# Nanobody mutations against a Burkholderiaceae surface antigen domain-containing protein

Target, a surface antigen domain-containing protein from Burkholderiaceae: MPSLHRAPARACIRTTVAVAFAAASAGAFAANLGFLNNTPITYMKQRDLQALNKAAQTALDTKKDGESLDWNNEGTGNTVAINGTVTPHETFDSDGLKCRKITLVANAKGQTQTWAPTACKQADGKWKLKKQ

Starting nanobody, numbered sequentially along the chain: QVQLQESGGGLVQAGGSLRLSCTTSGLDFIGGTLSWFRQAPGEEREFVGAILWLDGSTDYADSVKGRFTISRDNAKNTFYLQMNSLKTEDTAVYYCAASYRVRSRYPGGPDYWGQGTQVTVSS

The predicted pose of the binder on its target:
């Protein structure tokens, strides 16, 4: 069995659920996340999401409201090309924290996906999502 | 490094409610999905529901739709599973899990797992 992530030993235990099996292993973890179908985020792997996150953190720290930063997934090892922009907006204070709305755009396979979450800067300098 | 810890399990009567918590560390705010799975004795681990970190979109297994709700509190680095109208067949060890790979299915399972918390629904 090619358990290829650095899984803790617990991956072996969950085969009683998933399938320590004659090849039924994939079926036990199958989930249909229909809201994700045919959207750019479904082509993103860990390194692609990290690239988007890095661009968003940079823009939140350094860009003015309405000022965009381009991002892409070059160098991540994904065969699907992904690119887009990140654009902060509407900087405000909430509960003693600096908060900003940020528009995130991802393009892949001719489709575009956009998110507009709000993030607030924590005491340790990291940005975290505010409740929607 | 991503770490997950469940809490809030326990004994509850059928028809009752229980809220599970999953405290996270090491997640970027732009991540993949947080999911809940459960495993009854002698059964395979089954999907319960998932939430996309970025926009809060959710989906659920048919067996729990309308009864279970996933939510998040990013200020506390915590995600919740609210379980209402509990049935004896909901008895299981519940696990939270995280994946940076966002897909319509999880062959091989999520990348990171919590330790599990027992939920027991008595008749």
């Amino acid at each position: 069995m090619p358990s290829l992530h650095r899984a803790p030993a617990r991956a072996c235990i969950r085969t009683t659920v998933a399938v320590a099996f004659a090849a039924a292993s994939a079926g036990a973890f199958a989930a249909n996340l229909g809201f994700l179908n045919n959207t750019p985020i479904t082509y993103m792997k860990q390194r692609d999401l990290q690239a988007l996150n890095k661009a968003a953190q940079t823009a939140l720290d350094t860009k003015k409201d309405g000022e965009s930063l381009d991002w892409n997934n070059e160098g991540t090892g994904n065969t699907v090309a992904i690119n887009g922009t990140v654009t902060p907006h509407e900087t405000f204070d909430s509960d003693g924290l600096k908060c900003r709305k940020i528009t995130l755009v991802a393009n892949a396979k001719g489709q575009t996906q956009t998110w507009a979450p709000t993030a607030c800067k924590q005491a340790d300098g990291k940005w975290k999502l505010k409740k929607q | 490094q991503v770490q997950l810890q469940e809490s809030g399990g326990g004994l509850v009567q059928a028809g009752g409610s229980l809220r599970l918590s999953c405290t996270t560390s090491g997640l970027d705010f732009i991540g993949g999905t947080l999911s809940w799975f459960r495993q009854a004795p002698g059964e395979e681990r089954e999907f319960v529901g998932a939430i996309l970190w970025l926009d809060g979109s959710t989906d659920y297994a048919d067996s729990v739709k309308g009864r279970f709700t996933i939510s998040r509190d990013n200020a506390k680095n915590t995600f919740y599973l609210q379980m209402n109208s509990l049935k004896t067949e909901d008895t299981a060890v519940y696990y939270c899990a995280a994946s940076y790979r966002v897909r319509s299915r999880y062959p091989g399972g999520p990348d990171y797992w919590g330790q599990g918390t027992q939920v027991t629904v008595s008749s």

All structures and binding effects here are computational predictions that experiments would have to verify.

1. The mutant p.Ile30Met/p.Asp59Glu ranks lower than the starting design, the initial baseline, and cannot be placed reliably on the target. Binder Ile30, in CDR1, rests against target Leu52, Asn53 and Leu104. Asp59, in CDR2, touches target Leu33 and Phe35 and hydrogen-bonds to the Gly34 backbone. Both replacements are longer and more flexible, and either could upset the fit.

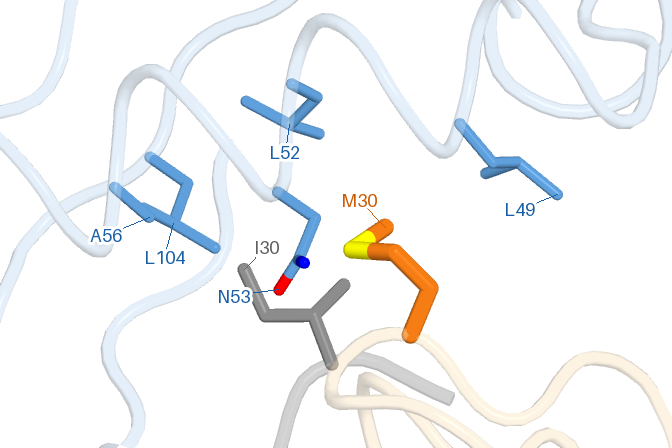
Mutation p.Ile30Met near target Leu52, Asn53 and Leu104, with the old side chain gray, the new one orange and target residues blue. Each close-up shows one of several predicted models, with close polar atoms joined by dashes; the description keeps to bonds found in a majority of the models.

2. With p.Asp28Ser/p.Leu52Val/p.Ser104Phe, the nanobody is predicted to bind worse, and its position is uncertain. In the baseline, CDR1 Asp28 hydrogen-bonds to target Asn53, CDR2 Leu52 meets target Phe35 and Ile41, and CDR3 Ser104 shares a backbone hydrogen bond with target Leu33. Shortening the first two side chains or enlarging the third could be responsible.

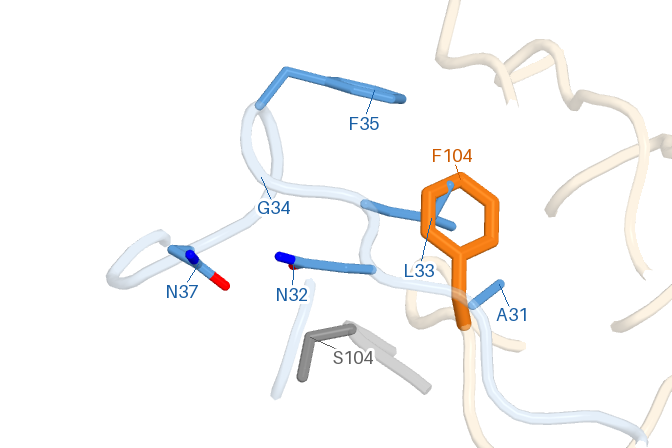
Mutation p.Ser104Phe, overlaid on the earlier pose, near target Asn32, Leu33 and Gly34.

3. Alone, p.Ile30His ranks far lower and yields no dependable model of the complex. A rigid, polar imidazole probably suits the patch around target Leu52 and Leu104 less well than isoleucine's hydrocarbon side chain.

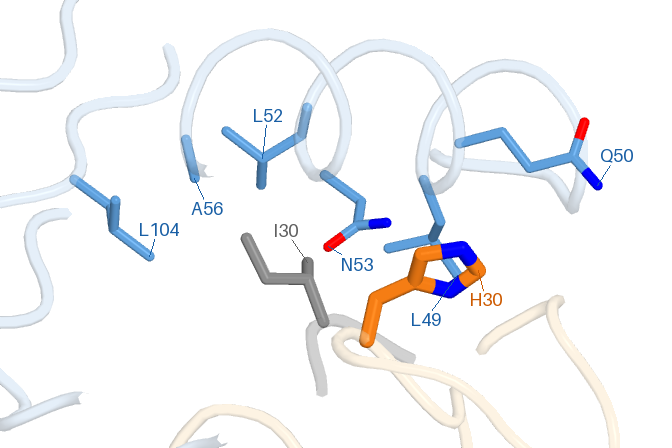
Mutation p.Ile30His beside target Leu52, Asn53 and Leu104.

4. The combination p.Asp55Asn/p.Thr58Tyr/p.Tyr106Phe is predicted to bind far worse, with no trustworthy placement. In the baseline's CDR2, Asp55 lies against target Trp115 and Thr58 grazes target Phe35, while CDR3 Tyr106 contacts target Phe29, Ala31 and Leu33. The mutant removes a charge, adds a bulky ring and deletes a hydroxyl, and these effects cannot be separated.

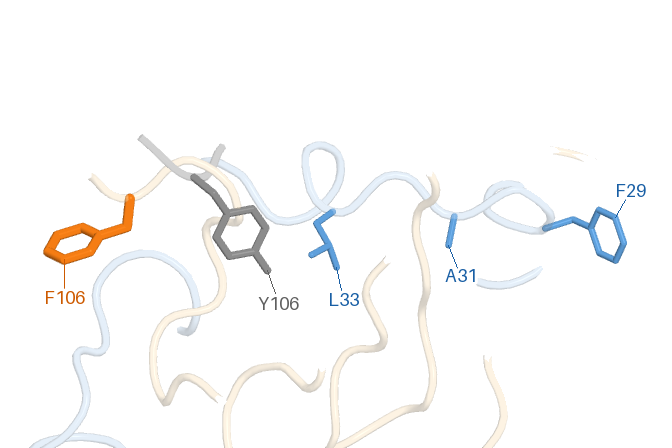
Mutation p.Tyr106Phe near target Phe29, Ala31 and Leu33.

5. The mutation p.Gly108Leu leaves the ranking essentially unchanged and is not kept. With either residue, this CDR3 position only brushes target Phe29, so the added hydrocarbon seems to find little to cover. Elsewhere, binder Ser104 gains a hydrogen bond to target Asn37, while binder Phe29 loses target Leu60.

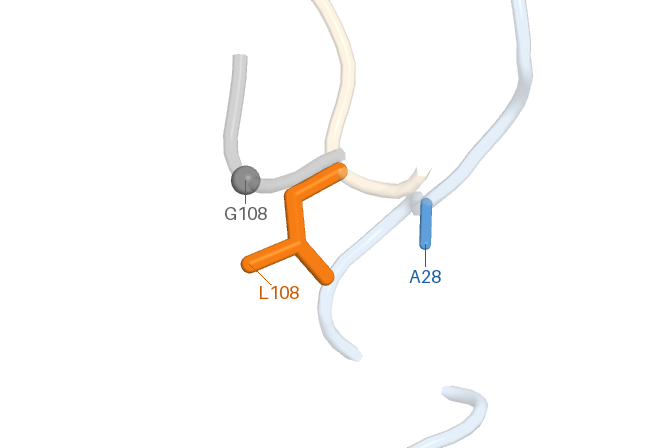
Mutation p.Gly108Leu near target Ala28.

6. The mutant p.Ile30Leu/p.Leu54Trp/p.Arg105Ile is predicted to bind better and becomes the baseline. Binder Leu30 keeps isoleucine's partners, reaches target Leu129 and adds a backbone hydrogen bond to target Asn53. In CDR2, Leu54 touched only target Leu104 and Trp115, whereas Trp54 also covers Ile41, Ala106, Gln113 and Thr114 and hydrogen-bonds through its backbone to Trp115. CDR3 position 105 stays peripheral. The pose shifts, bringing binder Trp53 against target Leu49 and Leu52. Broader nonpolar burial is a plausible explanation, though this mutant singles out no one mutation.

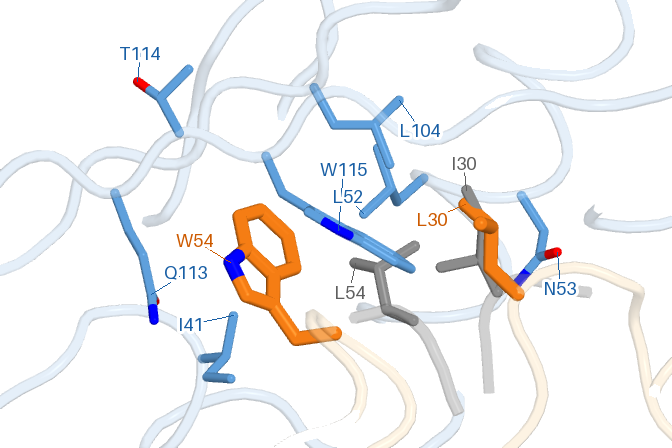
Mutations p.Leu54Trp and p.Ile30Leu among target Ile41, Leu52, Asn53, Leu104 and Trp115.

7. A large drop in rank follows p.Phe29Leu/p.Asp59Leu/p.Ile105Val, and the binding geometry is left unresolved. CDR1 Phe29 spans target Ala56, Gln57, Leu60 and Leu129, a surface that leucine may cover less fully. Leucine at binder position 59 cannot make aspartate's side-chain hydrogen bond to target Gly34, while binder Ile105 has little contact to lose. The blame cannot be apportioned.

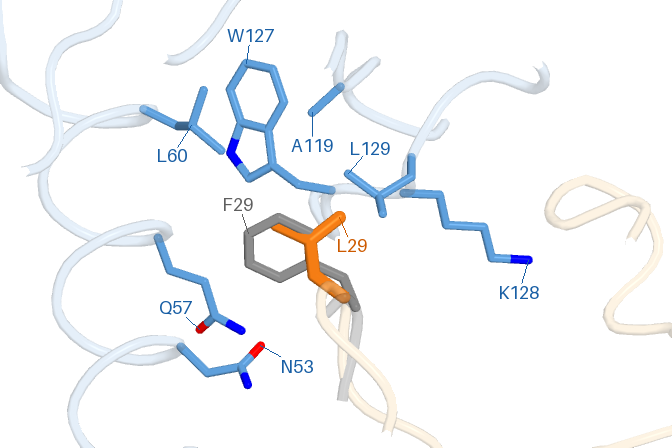
Mutation p.Phe29Leu, overlaid on the earlier pose, near target Gln57, Leu60 and Leu129.

8. The CDR2 mutant p.Ala50Gly/p.Trp53Thr/p.Asp55Ala ranks far lower and settles into no reliable arrangement. Baseline Ala50 contacts target Phe35, Trp53 contacts target Leu49, Leu52 and Trp115, and Asp55 also meets that tryptophan. All three side chains shrink, probably stripping away surface that fits this hydrophobic region.

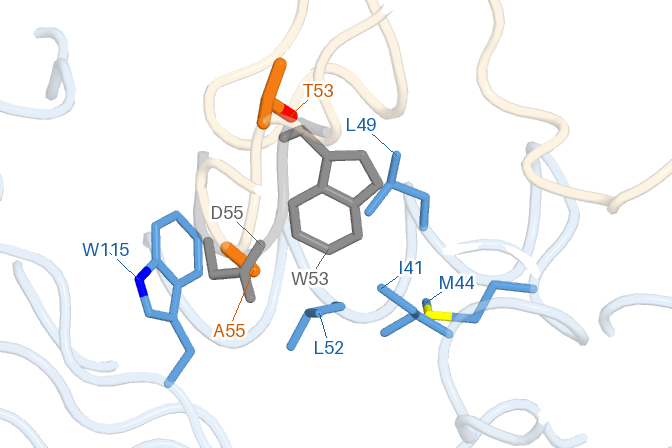
Mutations p.Trp53Thr and p.Asp55Ala, overlaid on the earlier pose, near target Leu49, Leu52 and Trp115.

9. The pair p.Leu30Ile/p.Ile105Ala is predicted to bind far worse. Binder Ile30 retains the backbone hydrogen bond to target Asn53 but misses target Leu129. Position 105 exchanges faint contact with target Leu33 and Leu36 for faint contact with Ala31. As the pose shifts, binder Phe29, Leu52 and Trp53 lose target Leu60, Ile41 and Leu49, respectively. New contacts elsewhere apparently fail to compensate.

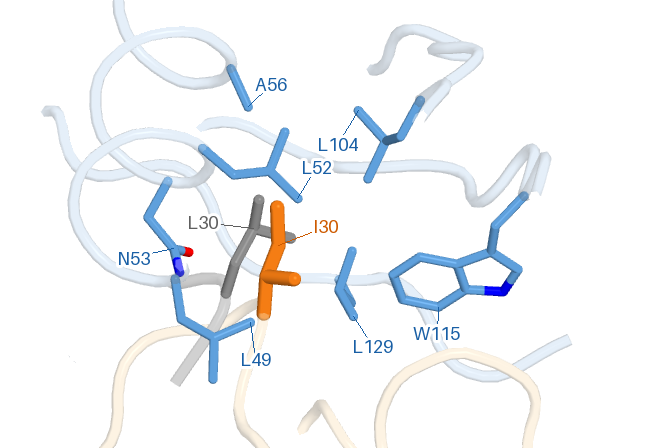
Mutation p.Leu30Ile near target Leu52, Asn53, Leu104 and Leu129.

10. With p.Pro107Arg, the nanobody ranks higher, and the mutation is carried forward. Neither residue at this CDR3 position holds a lasting contact with the target. Binder Trp53 gains target Ile41, while binder Val102 loses target Ile41 and Thr42, and binder Asp59 loses its hydrogen bond to target Gly34. These contacts do not explain the gain, although removing proline's constraint might let the loop settle differently.

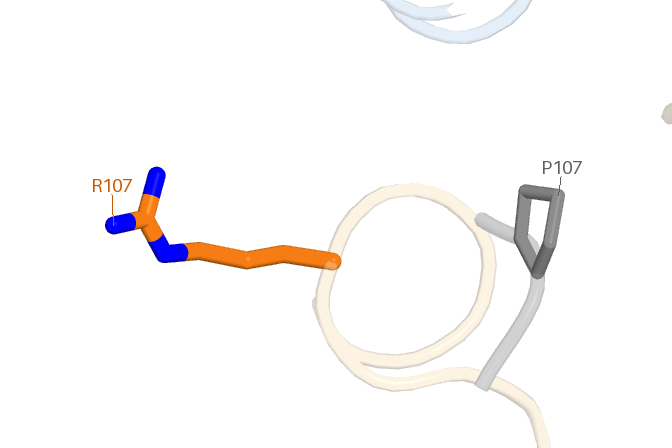
Mutation p.Pro107Arg, with the old binder overlaid on the new pose and no target residue close enough to draw.

11. The mutant p.Ala50Val/p.Arg103Tyr is predicted to bind worse. Binder position 50 makes only marginal contact before and after. CDR3 Arg103 hydrogen-bonds to both the side chain and backbone of target Thr42, whereas Tyr103 merely skims target Asn37. The pose moves, and binder Trp53 loses target Leu49 and Leu52 while Trp54 loses target Leu104. The missing polar anchor is a likely cause, but valine may contribute.

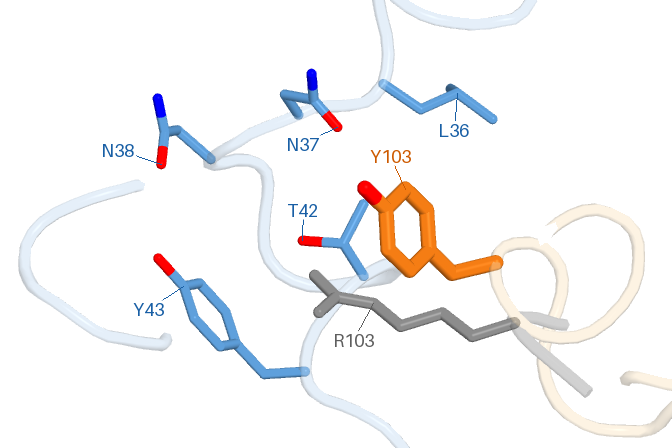
Mutation p.Arg103Tyr near target Asn37 and Thr42.

12. Introducing p.Leu30Arg sends the design far down the ranking, without a credible bound structure. Binder Leu30 sits among target Leu52, Leu104 and Leu129, which offer nothing to offset a buried charge. As with histidine, polarity here appears costly.

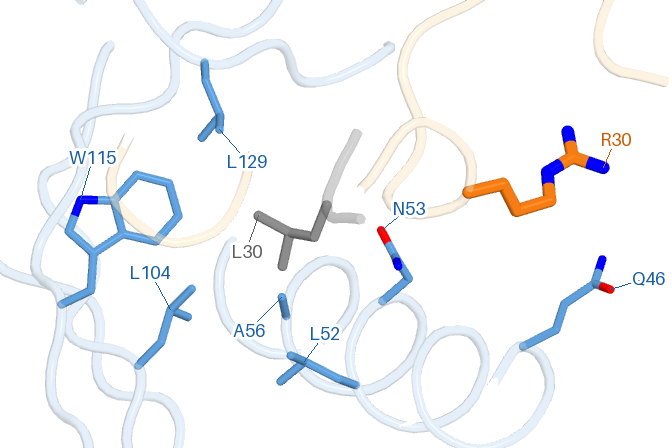
Mutation p.Leu30Arg, overlaid on the earlier pose, near target Leu52, Leu104 and Leu129.

13. The single mutation p.Ile105Tyr is predicted to bind far worse. Binder Ile105 now has no persistent partner, and tyrosine only grazes target Ala30, so local contacts explain little. However, the pose shifts: framework Phe47 gains target Phe29 and Asn32, while binder Trp53 loses target Ile41 and Leu52, and Trp54 loses target Leu104. The damage may therefore be indirect.

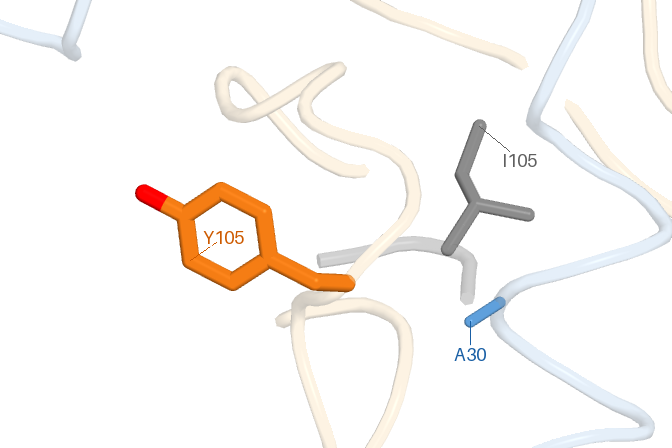
Mutation p.Ile105Tyr near target Ala30, with the old binder overlaid on the new pose.

14. The mutant p.Gly32Pro/p.Arg101Asn ranks higher and replaces the baseline. CDR3 Arg101 lay against target Lys45, putting two positive charges together, whereas neutral Asn101 lightly touches target Thr42, Met44 and Lys45. Position 32 has no stable target contact either way, though proline may stiffen CDR1. Framework Asn74 gains hydrogen bonds to target Lys128 and Leu129, and binder Val102 gains target Leu36. Relief of repulsion is plausible, but neither mutation is tested alone.

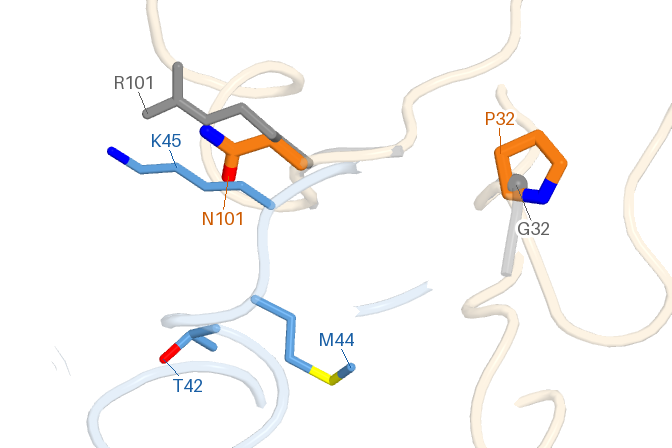
Mutations p.Arg101Asn and p.Gly32Pro, with target Thr42, Met44 and Lys45.

15. The reversion p.Trp54Leu is predicted to bind worse. Binder Leu54 keeps target Leu104 and Trp115 and picks up Pro117, but gives up Ile41, Ala106, Gln113, Thr114 and the backbone hydrogen bond to Trp115. In the shifted pose, binder Leu30 and Trp53 also lose partners. This isolated change supports tryptophan here, probably because its broad ring covers more of the target's strands.

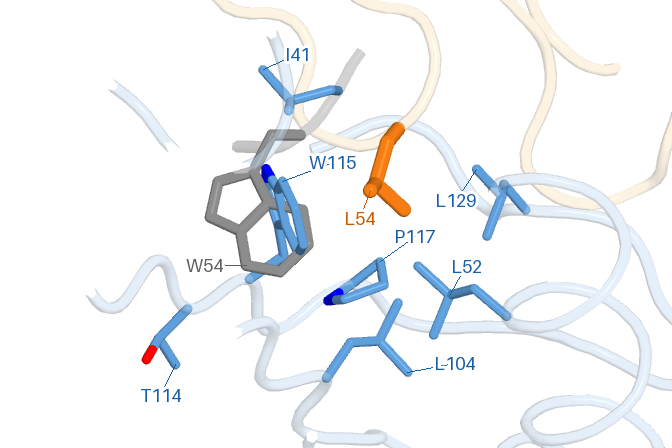
Mutation p.Trp54Leu near target Ile41, Leu104, Thr114, Trp115 and Pro117.

16. On its own, p.Leu30Ile ranks lower. Binder Ile30 keeps target Leu52, Asn53 and Leu104 but again falls short of Leu129. Binder Leu52 and Trp53 both lose target Ile41, although some new contacts form elsewhere. Since the two residues are isomers, shape is the likely distinction: leucine branches farther from the backbone and seems to fit the site better.

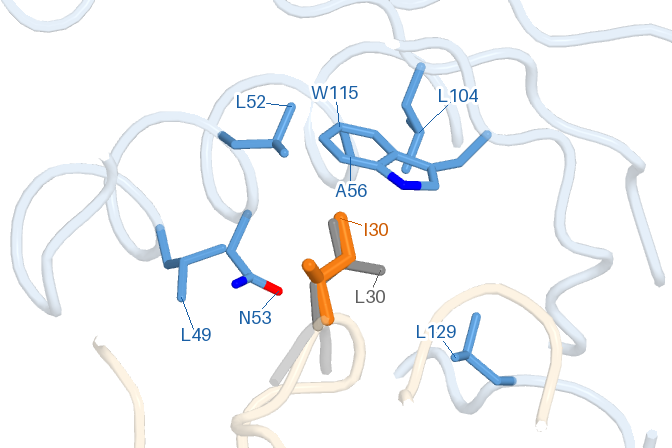
Mutation p.Leu30Ile beside target Leu52, Asn53, Leu104 and Leu129.

The best design is mutant 14, which carries p.Ile30Leu/p.Gly32Pro/p.Leu54Trp/p.Arg101Asn/p.Arg105Ile/p.Pro107Arg. It is predicted to bind far better than the starting nanobody, and its interface is modelled with confidence.

Final sequence: QVQLQESGGGLVQAGGSLRLSCTTSGLDFLGPTLSWFRQAPGEEREFVGAILWWDGSTDYADSVKGRFTISRDNAKNTFYLQMNSLKTEDTAVYYCAASYNVRSIYRGGPDYWGQGTQVTVSS

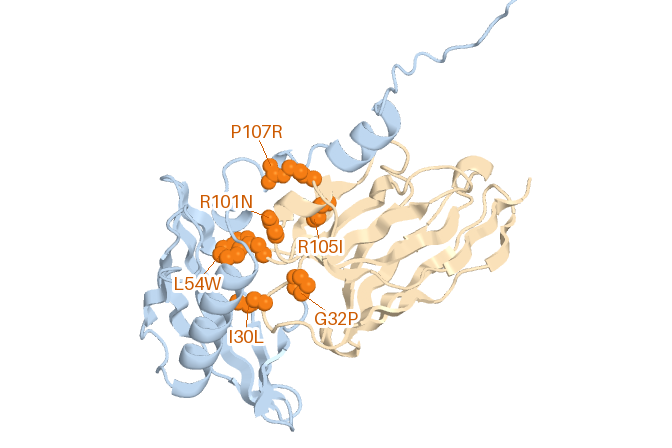
The whole final complex, with the target pale blue, the binder pale orange and side chains that differ from the start as orange spheres.

The predictions favor a binder that covers this target's hydrophobic surface with well-shaped side chains from CDR1 and CDR2. The firmest preferences are leucine at binder position 30, among target Leu52, Leu104 and Leu129, and tryptophan at 54, across target Ile41, Leu104 and Trp115. Aromatic Phe29 and Trp53 and aliphatic Leu52 extend the binder's nonpolar face, although they are changed only in combinations.

Around that core, the modelled interface uses binder Arg103 to hydrogen-bond to target Thr42, and framework Asn74 and Asn77 to hold target Lys128 and Leu129. Arginine is favored over proline at binder position 107 for unclear reasons, and neutral Asn101 is favored together with Pro32. The predictions argue against histidine, arginine or a return to isoleucine at binder position 30, leucine at 54 and tyrosine at 105. More tentatively, they discourage shrinking several CDR2 side chains at once or placing a positive charge beside target Lys45.